Q: The target is an ECF-subfamily RNA polymerase sigma-24 subunit from Micromonosporaceae, possibly just one domain of it.

Target sequence: MARAPFSAARFEDLYRGCSQDLLGYALRRVDRPQDAADVVAETFLVAWRRIDEIPDDRARPWLFRVARNVMANQQRADRRRADLAERLRLELSQQTVVQPDVPASLRAAFATLTDADREVLRLVAWEGLSAEDLAVTLDCSVNAARIRLHRARRRLADALRPATTTP

Starting binder: SEPIKEAVKKLIKGGTDEDIIAQAEKIKGDPAEVAEFFYYLFEAMATADDDEMAAIRKIMSVAKRELFGNQ

Predicted complex (target, then binder):
């Protein structure tokens, strides 16, 4: 009751500051645009309930952490339905239009990486997270985030290396 | 292409936001050049030191916003 005016003002600041970033983040990771809107809406419902827990200096990566958790639930459910849809989509692959986050040559290299390595690289490169931000989003220590980033970067370097350059 | 690769290197060494926006405007109408620009940024990221990583993150953020809006 007594916190409603300050909590509401802080929530509005977070919404204005982060909603487009969260929408872009979700759009790059879900199959349907409506699902991205649902991810963002649920993320902000969580933020409203937990407004006092949001760190002032790391609010953006904290919101990405919530969005990741929201999508993990949706992604698992969507994966079961999507297995059948994916088989049908392969039969119709002539019309498959993927809105790429990255150029096609990078997509091939990214395909050789684990889901975890790809996500770390995207969070840093596309969402612009520092190692400290990454630690908040991934819910790990800064040192662990740095190790995961280093591993992901090394594996990307290997995947980008021409296959026949070594005599 | 070599011009795009060299432009990425120069931006990493000391590009301002204005430099990044200008480069994005140059490639905006050519999807192949846009693809090459991000390819070389990701390639550079694989071997970057801490200062270069910070520069690359800034370049990615500014160019992404200029080329795609807030996608």
């Amino acid at each position: 009751m007594a916190r409603a005016p300050f909590s509401a003002a802080r929530f509005e600041d977070l919404y204005r500051g982060c909603s487009q970033d969260l929408l872009g983040y979700a759009l790059r990771r879900v199959d349907r645009p409506q699902d991205a809107a649902d991810v963002v809406a649920e993320t902000f419902l969580v933020a409203w309930r937990r407004i006092d827990e949001i760190p002032d200096d790391r609010a953006r990566p904290w919101l990405f952490r919530v969005a990741r958790n929201v999508m993990a639930n949706q992604q698992r459910a969507d994966r079961r339905r999507a297995d059948l849809a994916e088989r049908l989509r392969l039969e119709l692959s002539q019309q498959t239009v993927v809105q790429p986050d990255v150029p096609a040559s990078l997509r091939a290299a990214f395909a050789t990486l684990t889901d975890a390595d790809r996500e770390v690289l995207r969070l840093v490169a596309w969402e612009g997270l520092s190692a400290e931000d990454l630690a908040v989003t991934l819910d790990c220590s800064v040192n662990a985030a740095r190790i995961r980033l280093h591993r992901a970067r090394r594996r990307l370097a290997d995947a980008l290396r021409p296959a026949t350059t070594t005599p | 292409s070599e011009p795009i690769k060299e432009a990425v290197k120069k931006l990493i060494k000391g590009g301002t936001d204005e430099d990044i926006i200008a480069q994005a405007e140059k490639i905006k109408g050519d999807p192949a050049e846009v693809a090459e620009f991000f390819y070389y940024l990701f390639e550079a990221m694989a071997t970057a030191d801490d200062d270069e990583m910070a520069a690359i993150r800034k370049i990615m953020s500014v160019a992404k916003r200029e080329l795609f809006g807030n996608q």

A: Every structure and outcome here is computed, with effects judged from a predicted interface rather than measured.

Q: The first trial is F42N+M53T, in the binder's third and fourth helices. What happens?

A: Neither old residue has contacts to trust, since the starting binder cannot be placed reliably. Predicted binding is weaker. The variant's placement is uncertain too, so contacts offer no explanation.

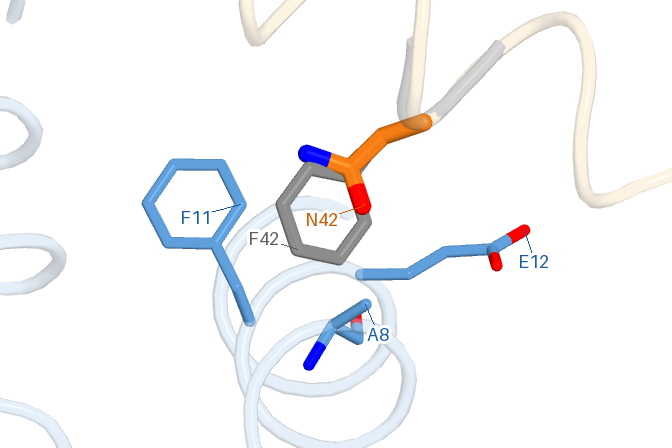
F42N near target A8, F11 and E12, with the old binder laid onto the new pose; close-ups show the old side chain gray, the new one orange and target residues blue. Only one of the repeated predictions is pictured each time, with dashes for its possible hydrogen bonds; only those that persist from model to model count as bonds in the text.

Q: What about E43V, in the third helix?

A: E43 has no dependable partner either. The variant underperforms the start in silico and remains unplaced. Valine's poor fit to helices may contribute.

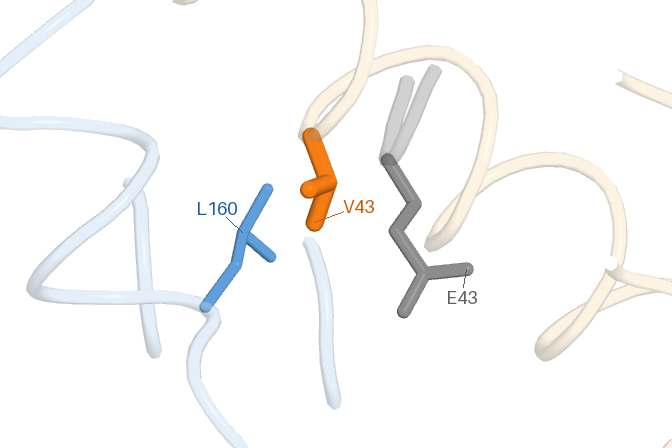
E43V beside target L160.

Q: And A35S+M45F, both in that helix?

A: Again the old contacts are unknown. Predicted binding is far stronger, and this becomes the incumbent. The binder now docks convincingly: S35 rests on target P103, while F45 nestles among target L121, V124, A125, L149 and R153, its backbone hydrogen-bonding to R153. An aromatic ring plausibly anchors this largely nonpolar pocket, though neither substitution is tested alone.

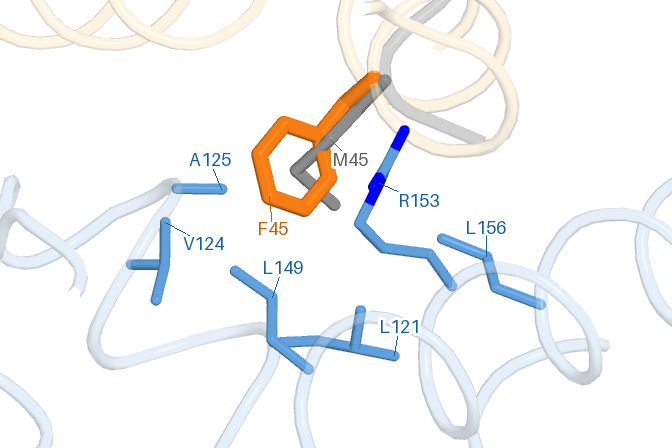
M45F among target L121, V124, A125, L149, R153 and L156.

Q: How does S35Q+A46D fare?

A: S35 lies against target P103, and A46 against target L156 and A157. Computed binding goes down sharply, and the docking becomes unreliable. Burying aspartate's charge on a hydrophobic patch is a likely cause, but Q35 may share the blame.

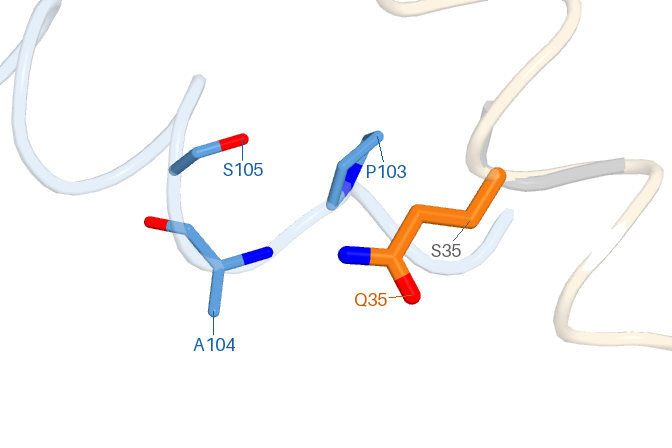
S35Q near target P103, A104 and S105, with the variant laid onto the earlier design's pose.

Q: What does E43V do in this incumbent?

A: E43 only grazes target L160. The substitution is predicted to be deleterious. Valine makes the same faint contact, while binder F45 loses target L149. A beta-branched residue may subtly disturb the helix carrying F45.

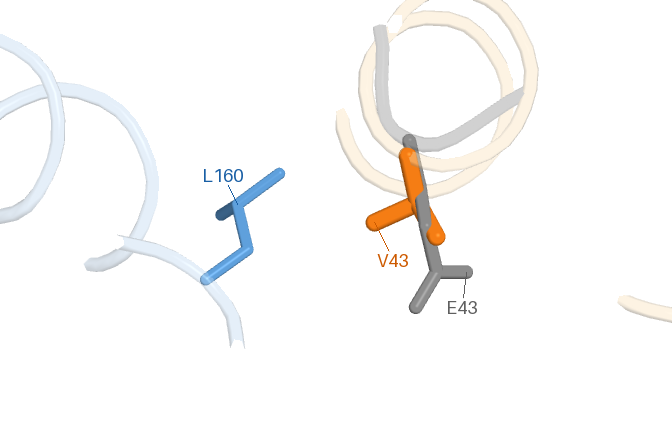
E43V next to target L160.

Q: Next is D49N+M60F.

A: D49, in a loop, brushes target R153, and M60, in the fourth helix, sits on target A125 and W126. Predicted binding is improved, so both are carried forward. N49 has no lasting contact, and F60 keeps methionine's partners. Binder R57 trades packing on target G128 for hydrogen bonds to the backbone of G128 and L129, binder F68 gains target W126, and binder F45 loses target L149. The ring may seat the fourth helix better, but the credit belongs to the pair.

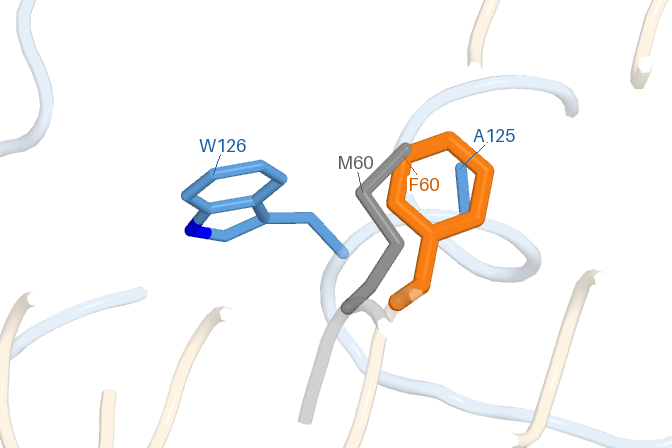
M60F against target A125 and W126.

Q: What comes of A46S?

A: A46 fits against target L156 and A157. With serine, predicted binding is reduced. The partners stay the same, suggesting that even a small hydroxyl is unwelcome on this nonpolar surface.

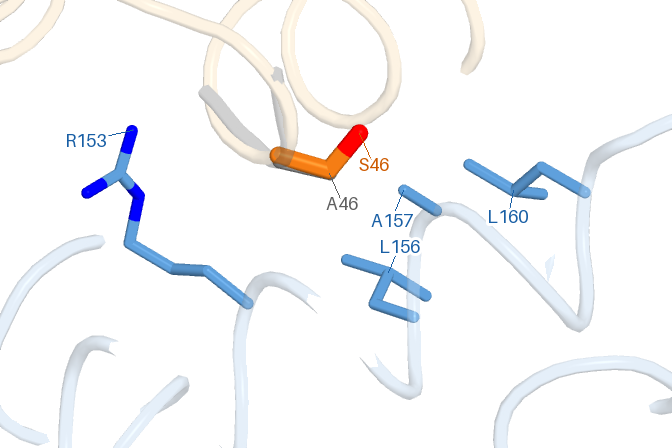
A46S with target R153, L156, A157 and L160.

Q: And A46D+Q71S?

A: A46 has those same partners, while Q71, at the binder's tip, skims target R28, V97, V98, Q99 and W126. The pair underperforms badly in silico, with no trustworthy placement. Aspartate at 46 features in both this collapse and the earlier one, which makes it the main suspect without isolating it.

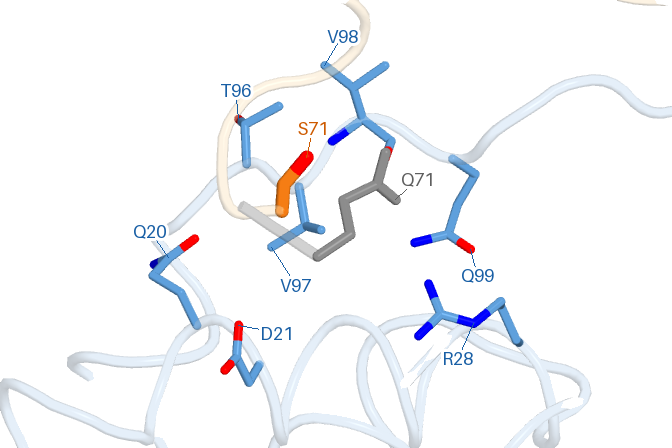
Q71S near target Q20, D21, R28 and T96 through Q99, with the variant laid onto the earlier design's pose.

Q: What about R57N+F60S, in the fourth helix?

A: R57 leans on target V124 and S130 and hydrogen-bonds to the backbone of G128 and L129. F60 covers target A125 and W126. Predicted binding is much weaker, and the model cannot settle on an arrangement. The shorter side chains probably sacrifice both arginine's reach and phenylalanine's nonpolar surface.

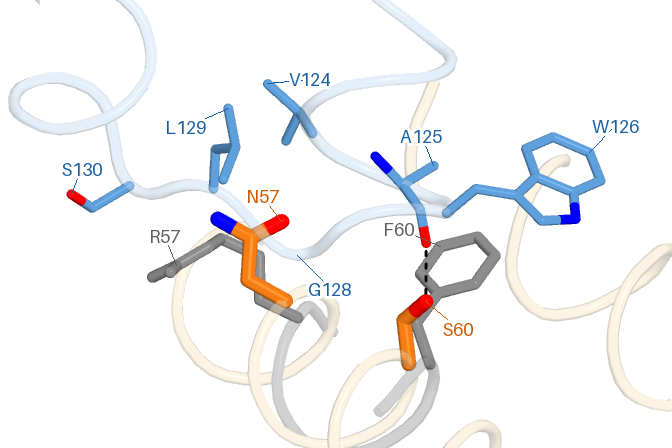
R57N+F60S with target V124, A125, W126, G128, L129 and S130.

Q: How does F68L do?

A: F68, late in the fourth helix, touches target P100 and W126. Computed binding goes down. Leucine retains both, and binder S35 gains a hydrogen bond to the backbone of target D101. A flat ring may simply suit proline and tryptophan better.

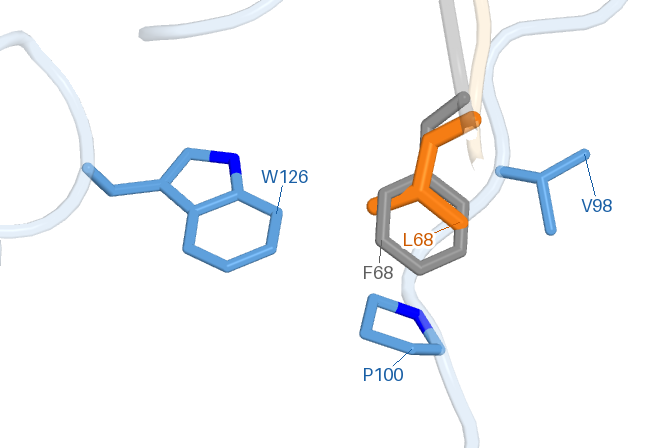
F68L beside target V98, P100 and W126.

Q: And F68I?

A: It replaces the same ring on target P100 and W126, and it also underperforms in silico. Isoleucine keeps those neighbors and adds target V98, so ring shape seems to matter more than extra reach.

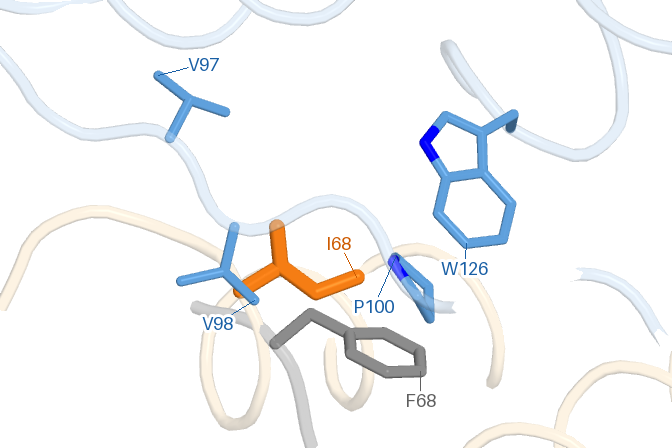
F68I beside target V97, V98, P100 and W126.

Q: What follows from F45R+F68M?

A: F45 occupies the pocket of target L121, V124, A125 and R153, and F68 meets target P100 and W126. The combination is predicted to be strongly deleterious and leaves no credible docking. Arginine would put a positive charge in a greasy pocket beside R153, although losing the ring at 68 probably costs something too.

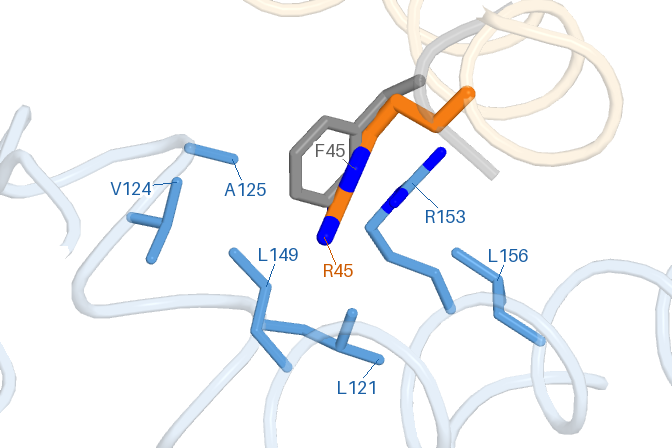
F45R among target L121, V124, A125, L149, R153 and L156, with the variant laid onto the earlier design's pose.

Q: What about S35T+F68L?

A: S35 now just brushes target P103, while F68 rests on target P100 and W126. Predicted binding is weaker. Threonine sits more firmly on P103 and leucine keeps the ring's partners, but the outcome resembles F68L alone, so T35 does not appear to make up for it.

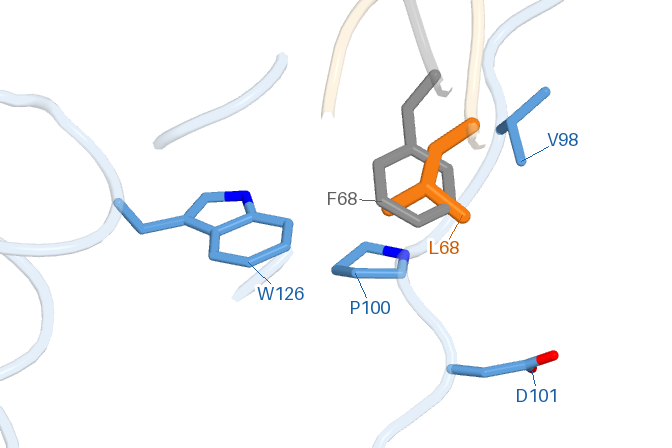
F68L with target V98, P100, D101 and W126.

Q: And A48D+R57H?

A: The backbone of loop residue A48 hydrogen-bonds to target R153, and R57 engages target V124 and G128 through S130. Computed binding drops steeply, and the placement turns uncertain. Histidine may be too short to stand in for arginine, or aspartate may upset the loop; this trial cannot separate them.

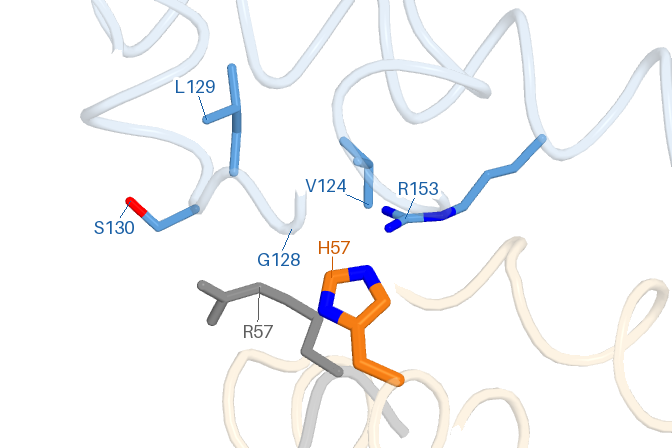
R57H near target V124, G128, L129, S130 and R153.

Q: What does F42W do?

A: F42, in the third helix, contacts target L106, F110, A125 and W126. The variant outperforms the incumbent in silico and replaces it. Tryptophan leaves W126, keeps the others, adds target V102, P103, L121 and R122, and hydrogen-bonds to the backbone of target D101. Binder Y39 loses target L160 and R57 loses its hydrogen bonds, but the larger ring and its NH donor apparently outweigh that.

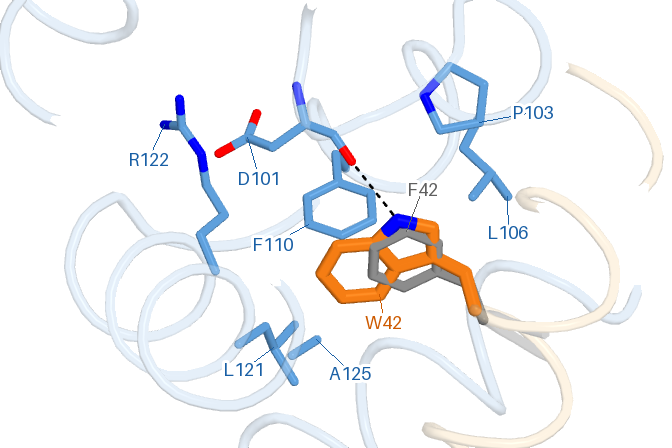
F42W among target D101, P103, L106, F110, L121, R122 and A125.

Q: How about K64L, in the fourth helix?

A: K64 lies along target W126 and hydrogen-bonds to its backbone. Predicted binding is reduced. Leucine touches target P100 and W126 but cannot form that bond. Binder W42 gains target L156 while losing D101, V102 and P103, and binder F68 gains target V98 and P100. The added packing seems a poor trade for the lost hydrogen bonds.

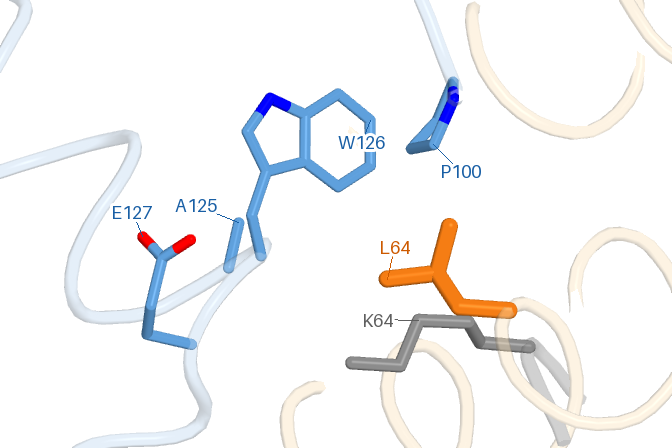
K64L beside target P100, A125, W126 and E127.

Q: And E43Y?

A: E43 now rests against target L160. Predicted binding is essentially unchanged, and the incumbent stays. Tyrosine also meets L160, while binder Y39 loses target S105. The position appears to tolerate either long side chain better than valine.

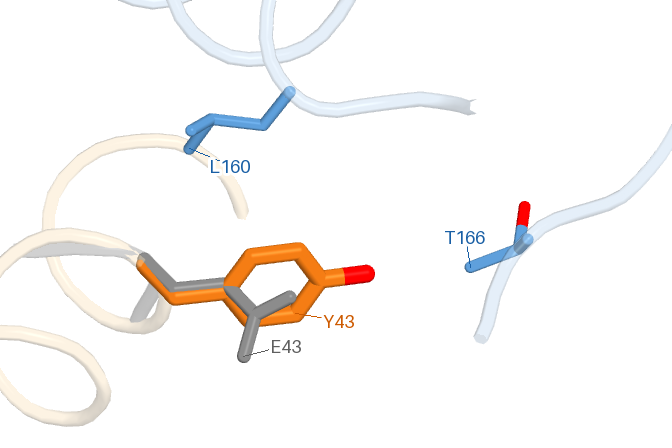
E43Y with target L160 and T166.

Q: What happens with Y39E+A46K?

A: Y39, in the third helix, lies on target S105 and L106, and A46 on target L156 and A157. Predicted binding is far weaker, with no reliable docking. Both substitutions bring charge against leucines, and lysine may also crowd alanine's space, so either could be responsible.

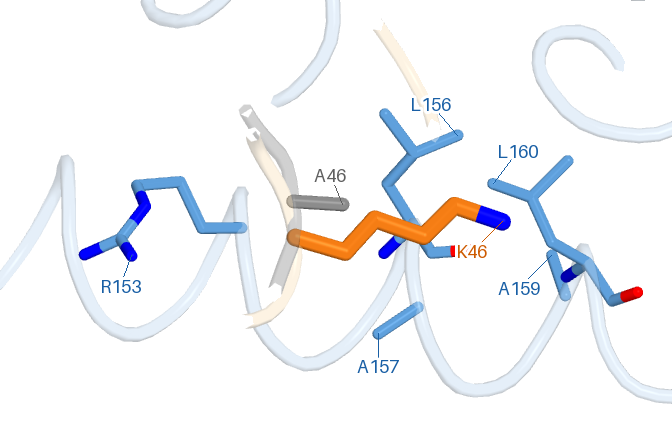
A46K near target R153, L156, A157, A159 and L160, with the variant laid onto the earlier design's pose.

Q: And F45E+R57N?

A: F45 fills its pocket at target L121, V124, A125 and R153, and R57 still touches target V124 and S130. Computed binding goes down heavily, and no placement is convincing. Even with R153 nearby, glutamate probably cannot replace a buried ring, though shortening R57 may contribute.

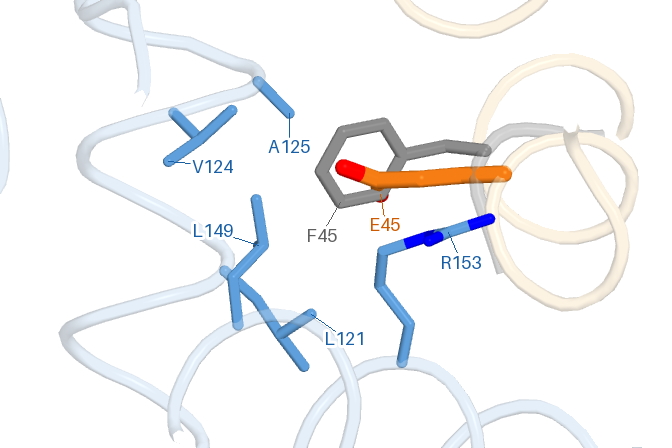
F45E among target L121, V124, A125, L149 and R153, with the variant laid onto the earlier design's pose.

Q: Which design is best overall?

A: The one carrying A35S+F42W+M45F+D49N+M60F. Its interface is confidently modelled, and its predicted binding is far stronger than the start's.

Final binder: SEPIKEAVKKLIKGGTDEDIIAQAEKIKGDPAEVSEFFYYLWEAFATANDDEMAAIRKIFSVAKRELFGNQ

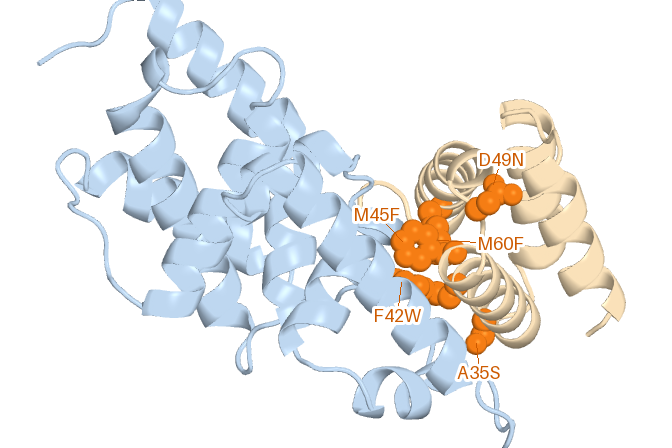
The final complex, with the target pale blue, the binder pale orange and side chains that differ from the start as orange spheres.

Q: What does this target want from a binder?

A: The predictions favor an aromatic face on two helices. On the third, tryptophan at 42 reaches target L106, F110 and the D101 backbone, phenylalanine at 45 fills the pocket by target L121, V124 and A125, and small, nonpolar alanine at 46 fits target L156 and A157. On the fourth, phenylalanines at 60 and 68 both meet target W126, with lysine at 64 bonding to its backbone. Arginine at 57 and tyrosine at 39 look worth keeping, though the evidence for them, as for 45 and 60, comes only from paired substitutions.

The predictions disfavor serine at 46, valine at 43, leucine at 64, and leucine or isoleucine at 68. Above all, they argue against charge at 45 or 46, since every variant with it loses its modelled docking.